Side-chain replacements in a minibinder against a Micrococcales antibiotic biosynthesis monooxygenase

The binder covered a mostly helical surface of its target, an antibiotic biosynthesis monooxygenase from Micrococcales. Two stretches of the chain formed this surface, where acidic side chains lay alongside a few hydrophobic ones. All structures and outcomes described here were computed, and no affinity was measured.

The target had the sequence: MEAIDVSVYTLGIWLVHPGRENDFVQAWRDLARKTQEDFPHAKAVLMHDHDVPNRFISTGPWESLEQAEVWRASEMFKQSMEGMREMLEHFEARTLDEAASIG

The starting design, an 86-residue minibinder, had the sequence: SRTPEELFDEAIRLLAEAADKGEAKLLERFVRRSARVNAELGEKARASGGEPDDLAAYLDSLLDLITILKAVISLMKKKQAEEAAQ

A model of the two together, with the target as the first chain:
């Protein structure tokens, strides 16, 4: 009787122009808010790389691969990325299946 | 292989058959918005005589639309199979 755990994650690797970190964090929060409006159960965290001052990593689980695909191809996501482009030196995205976990 | 129009029609049909009407409305909004953007970019590319930047934007939006359509079809078929297996 255990619920089946979500096993799909998106990952974002964000390299931000030095001096634009606060602007970027606010823009990312706006993207997250818009995402939750469309996917009310969406969860995500944005993490600041301890070793690389202008790098951030974001991740969040999705209920399915298809849900993550719809989100990333959506007009909302594309418009958010376009609005953040001038703040970014580099952006990479991954969609990952869980290979193993504990706990 | 399936044309974008055939994929669109199948996606809309499956959404109309969905048990979860709230989710279906949300996904239909994504599908229709993506299709609208693609149509607008296609008209812009046609009006410009196929300017390279306009054509590239149109083709990129078409890829996104196809991605959304295939994902919606896959998700809805998976949910129907789950419902049938209960």
């Amino acid at each position: 009787m255990e619920a089946i755990d979500v096993s799909v994650y998106t990952l974002g690797i964000w390299l931000v122009h030095p001096g634009r970190e606060n602007d970027f964090v606010q823009a990312w929060r706006d993207l997250a808010r818009k995402t939750q409006e469309d996917f009310p159960h969406a969860k995500a965290v944005l993490m600041h790389d301890h070793d690389v001052p202008n790098r951030f990593i974001s991740t969040g689980p999705w209920e399915s691969l298809e849900q993550a695909e719809v989100w990333r191809a959506s007009e909302m996501f594309k418009q958010s990325m376009e609005g953040m482009r001038e703040m970014l030196e580099h952006f990479e995205a991954r969609t990952l299946d869980e290979a193993a976990s504990i706990g | 292989s399936r044309t974008p129009e055939e994929l669109f029609d199948e996606a809309i049909r499956l959404l109309a058959e969905a048990a979860d009407k709230g989710e279906a409305k949300l996904l239909e909004r994504f599908v229709r918005r993506s299709a609208r953007v693609n149509a607008e970019l296609g008209e812009k590319a046609r009006a410009s005589g196929g300017e390279p930047d306009d054509l590239a934007a149109y083709l990129d939006s078409l890829l996104d639309l196809i991605t959304i359509l295939k994902a919606v079809i896959s998700l809805m078929k998976k949910k129907q199979a789950e419902e049938a297996a209960q």

On the binder's second helix, L26 lay against target D38, R29 formed a salt bridge with that aspartate, F30 rested on target D38, F39, V70 and S74, and R33 and V37 met target E75. On the third helix, D64 paired with target K78, T67 and I68 covered target A73, and binder A71, S74, L75 and K78 gathered around target E66. Each step was made from, and compared with, the best design up to that point, called the parent.

Incorporating R29D in the second helix was predicted to reduce affinity. The arginine had paired with target D38, and the variant could not be placed reliably on the target. Exchanging that attraction for two neighbouring negative charges was the likely cause, and the parent was kept.

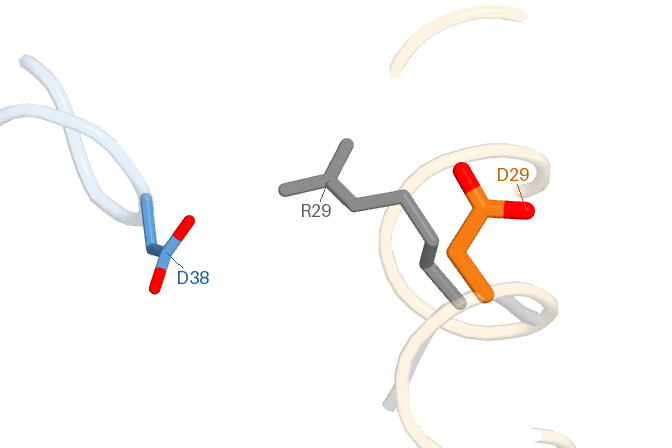
R29D laid onto the parent's pose beside target D38, with the old side chain in gray, the new one in orange and the target in blue. Dashes in these pictures mark polar contacts in a single prediction; some don't hold up in repeat predictions, and the text doesn't count them.

In the presence of T67F and K78R, both in the third helix, modelled binding appeared diminished. Binder T67 had touched target A73, and binder K78 had paired with target E66. No dependable pose emerged. Since arginine preserved the charge, crowding by the ring was a plausible explanation, but neither replacement was tested alone, and neither was retained.

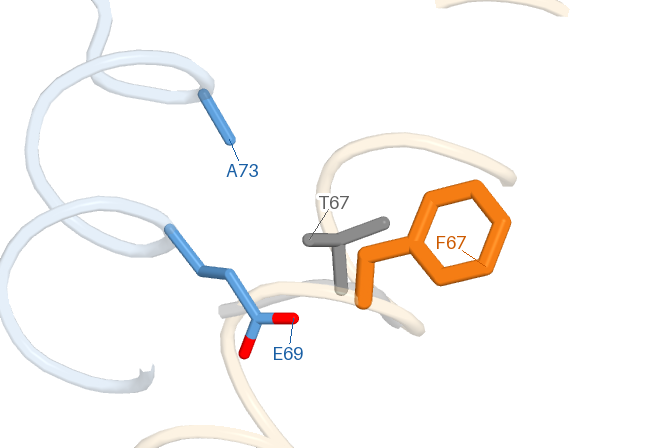
T67F superimposed on the parent's pose, near target E69 and A73.

In terms of predicted binding, A71I made the binder inferior to the parent. The alanine had sat against target E66, and the variant found no convincing fit. A larger, branched side chain probably needed more room than this part of the third helix offered.

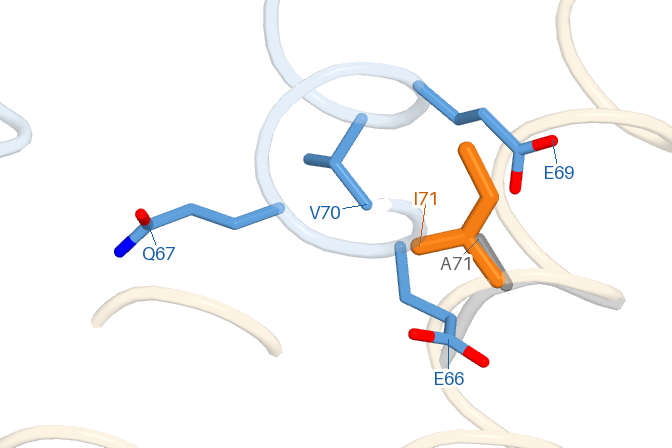
A71I laid onto the parent's pose, among target E66, Q67, E69 and V70.

The L75Y variant lost predicted affinity. The leucine, one turn further along, had also leaned on target E66, whereas the tyrosine variant's placement was uncertain. The site may have suited a compact hydrocarbon better than a long ring with a polar tip.

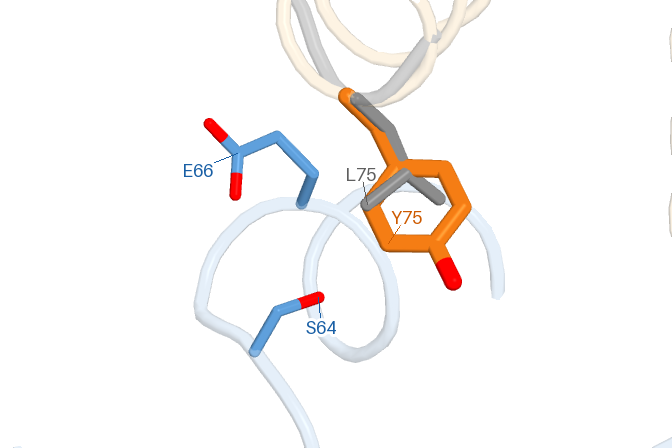
L75Y overlaid on the parent's pose, with target S64 and E66.

A71G amounted to a downgrade in computed binding. It removed the methyl group beside target E66 and left no trustworthy pose. Glycine also tends to destabilize helices. Taken with the isoleucine result, this suggested that alanine balanced small size against packing and helical stability.

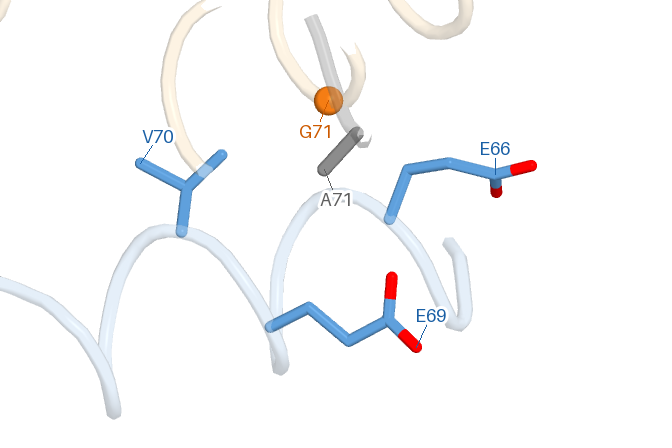
A71G with target E66, E69 and V70.

Incorporating F30R lowered the expected affinity. The ring had lain across target D38, F39, V70 and S74, and no reliable arrangement was found with arginine. Despite the nearby aspartate, a charge was probably ill suited to the hydrophobic surface of F39 and V70. The starting design remained the parent.

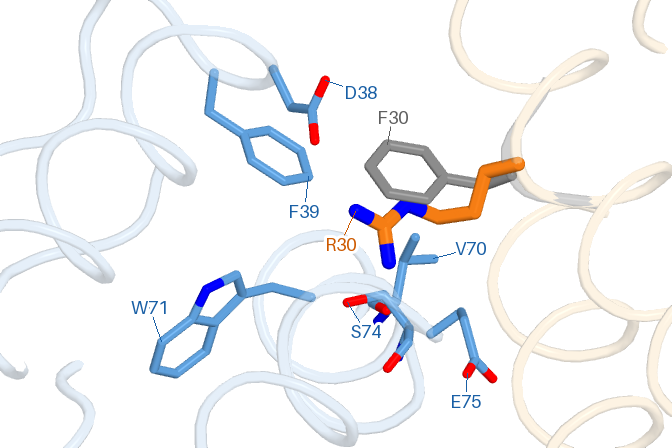
F30R laid onto the parent's pose, with target D38, F39, V70, W71, S74 and E75.

In the presence of L26R, predicted binding appeared greatly enhanced. The leucine on the second helix had rested only on target D38. Arginine kept that contact, reached target P40 in the adjoining loop and formed a hydrogen bond to the backbone of D38. Its length and hydrogen-bond donors seemed well matched to this acidic helix end, and the variant became the parent.

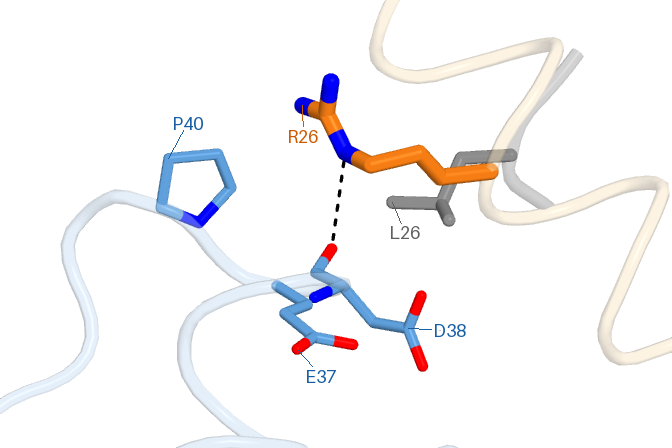
L26R beside target E37, D38 and P40.

In terms of modelled binding, R26W together with I68W made the binder far inferior to the parent, and the variant had no well-defined pose. Tryptophan was unlikely to reproduce the arginine's bond to the backbone of target D38, and a second large ring may have crowded target A73, where binder I68 had rested. This step could not separate the two effects.

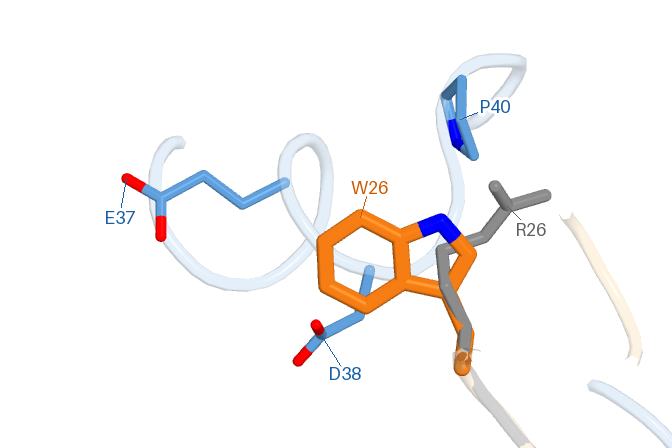
R26W superimposed on the parent's pose, near target E37, D38 and P40.

The E23F variant lost much of its predicted affinity. Binder E23, on the second helix, had only grazed target Q67, yet the variant could not be positioned with confidence. So slight a contact did not explain so large a loss, and the glutamate stayed.

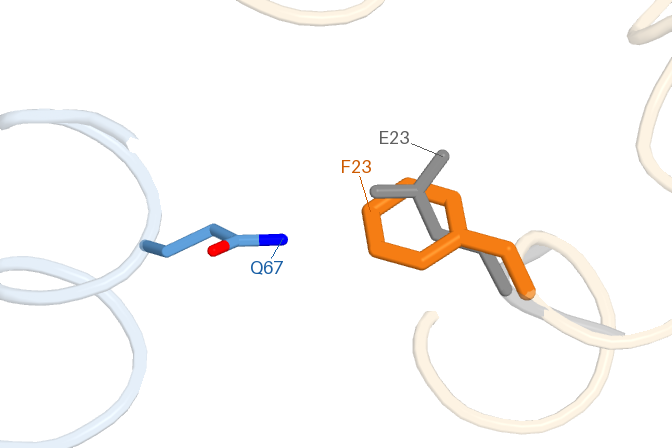
E23F overlaid on the parent's pose, next to target Q67.

Binder S74R ranked as an upgrade to computed binding. The serine on the third helix had touched target E66 and formed a hydrogen bond with it. Arginine still lay against E66 and made salt bridges with both it and target E69. A long cation spanning two carboxylates plausibly accounted for the gain, and the replacement was carried forward with L26R.

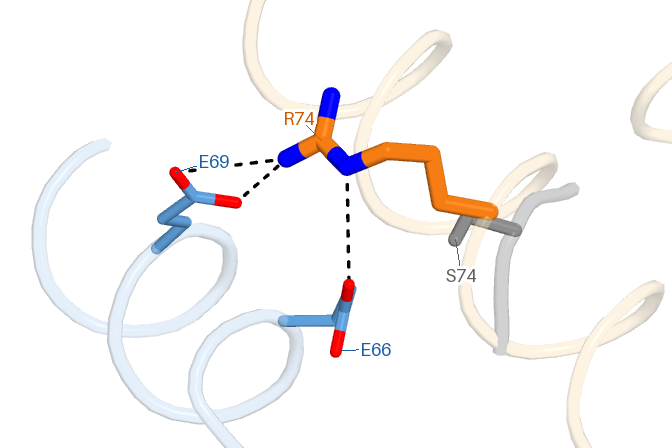
Binder S74R with target E66 and E69.

Incorporating L75K was predicted to reduce affinity sharply. Lysine met target E66 as leucine had, but formed no salt bridge. Elsewhere, binder E23 lost a hydrogen bond that it made to target Q67 in the current parent, and binder K78 no longer pressed against E66. As with tyrosine, the result suggested that the leucine's nonpolar shape mattered, even beside an acid.

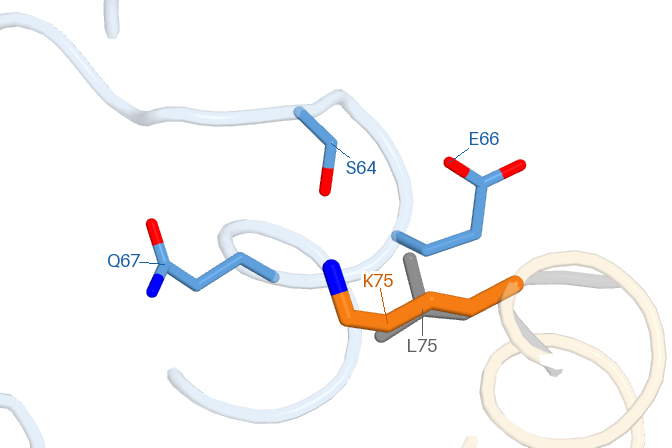
L75K near target S64, E66 and Q67.

In the presence of S34R, modelled binding appeared greatly diminished. The serine on the second helix had scarcely reached target E75. Arginine lay against E75, formed a salt bridge with it and donated hydrogen bonds to the backbone of target A73 and S74. However, binder R33 lost a hydrogen bond to target Q79, and packing was lost between binder D64 and target K78 and between binder K78 and target E66. The local gains may have come at the expense of the wider fit.

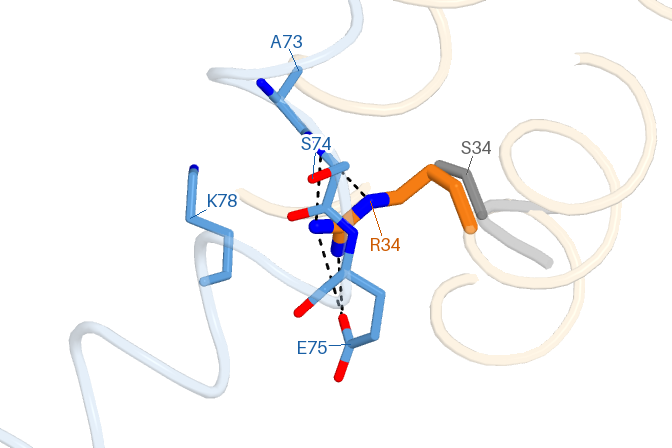
S34R with target A73, S74, E75 and K78.

In terms of expected binding, L27K left the binder far inferior to the parent. This second-helix leucine had made only glancing contact with target V70, and the variant gave no credible pose. A charge beside the valine may have been unfavorable, although the contacts alone did not account for the size of the loss.

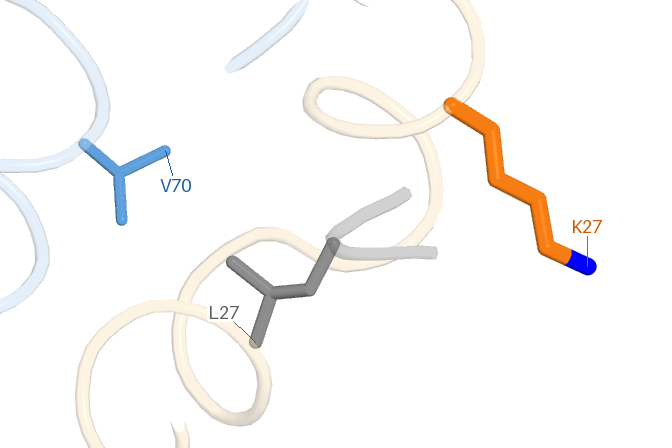
L27K laid onto the parent's pose, beside target V70.

The D64M variant lost a great deal of computed affinity. The aspartate on the third helix had touched target A73 and K78 and formed a salt bridge with the lysine, whereas methionine kept only the A73 contact. The binder shifted, its R29 lost the salt bridge to target D38, and its K78 lost packing against target E66. The charge pair had probably helped hold both helices in register, and the aspartate was retained.

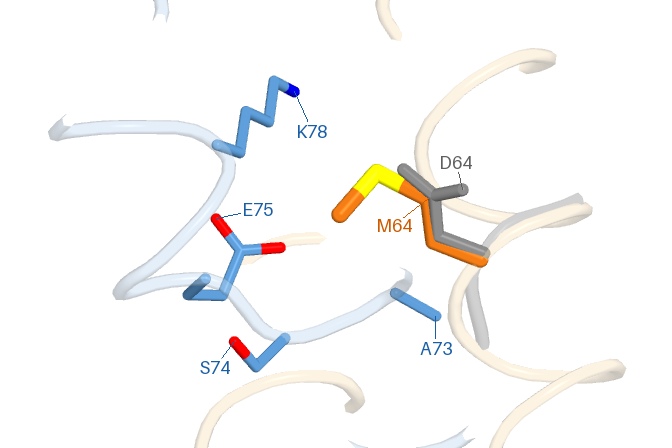
D64M with target A73, S74, E75 and K78.

R26K was a downgrade to predicted binding. Lysine preserved the charge but only brushed target E37, D38 and P40, without the arginine's backbone hydrogen bond or close packing. The advantage of arginine therefore seemed to depend on its flat guanidinium group rather than on charge alone, and the parent stood.

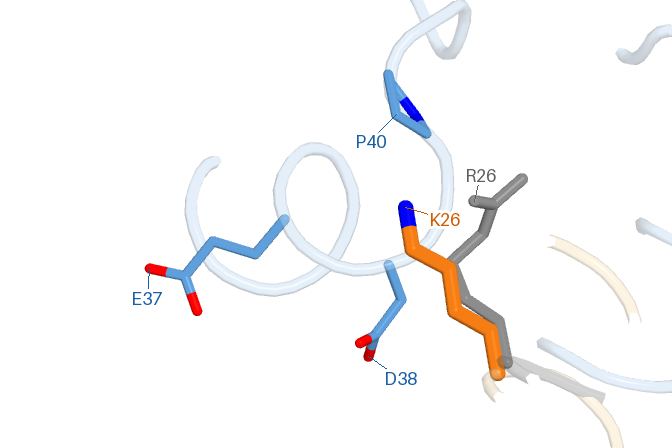
R26K near target E37, D38 and P40.

Incorporating F30I and R33E in the second helix was predicted to boost affinity greatly. Isoleucine kept the ring's contacts with target D38, F39 and V70 but not with target S74. Glutamate still rested on target E75 but lacked the arginine's hydrogen bond to target Q79. These contacts did not explain the gain. A smaller hydrophobic side chain may have allowed closer seating, but neither replacement could be credited alone. Both were kept.

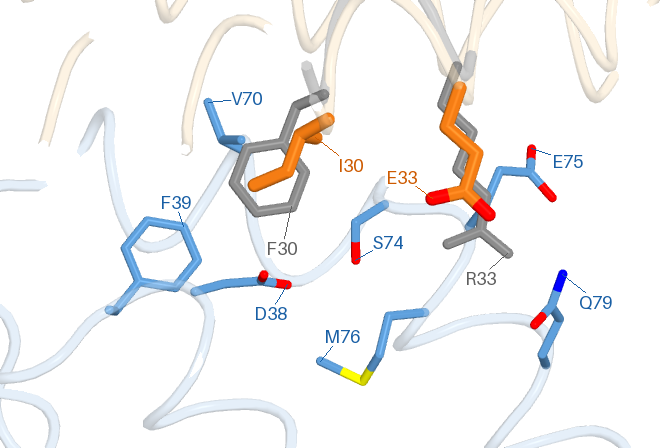
F30I and R33E with target D38, F39, V70, S74, E75, M76 and Q79.

The best design of the series thus carried L26R, F30I, R33E and S74R. It ranked far above the starting design in predicted binding, and its interface was modelled with confidence.

Its sequence was: SRTPEELFDEAIRLLAEAADKGEAKRLERIVRESARVNAELGEKARASGGEPDDLAAYLDSLLDLITILKAVIRLMKKKQAEEAAQ

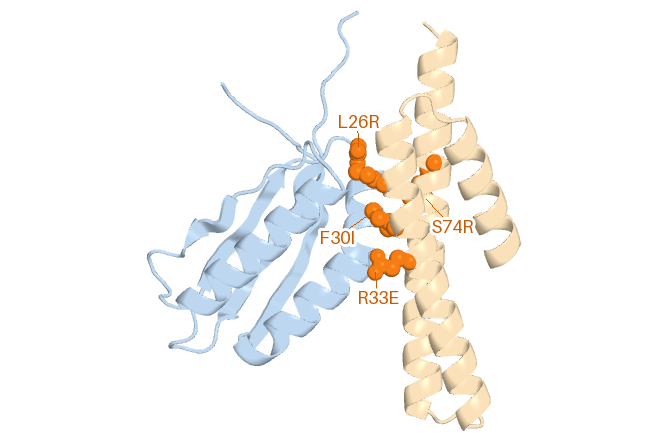
The whole final complex, with the target in pale blue, the binder in pale orange and the side chains that differ from the start as orange spheres.

Overall, the predictions favored a binder that covered target F39, V70 and A73 with uncharged side chains of modest size and met the surrounding charges at particular positions. On the second helix, this meant arginine at 26 to reach the backbone of target D38, arginine at 29 to pair with its carboxylate, and a hydrophobic residue at 30, best as isoleucine accompanied by glutamate at 33. On the third helix, it meant aspartate at 64 opposite target K78, arginine at 74 between target E66 and E69, and alanine at 71 and leucine at 75 against E66. Binder V37, T67, I68 and K78 completed the interface, although none was varied alone.

The predictions disfavored breaking the charge pairs at binder positions 29 and 64, placing a positive charge at 30 or 75, and changing the size of A71. Every variant that introduced an aromatic ring also fared worse, as did the replacements at the lightly engaged binder positions 23, 27 and 34. Acidic as this surface was, added positive charge was favored only where it made specific bonds while leaving the rest of the fit intact.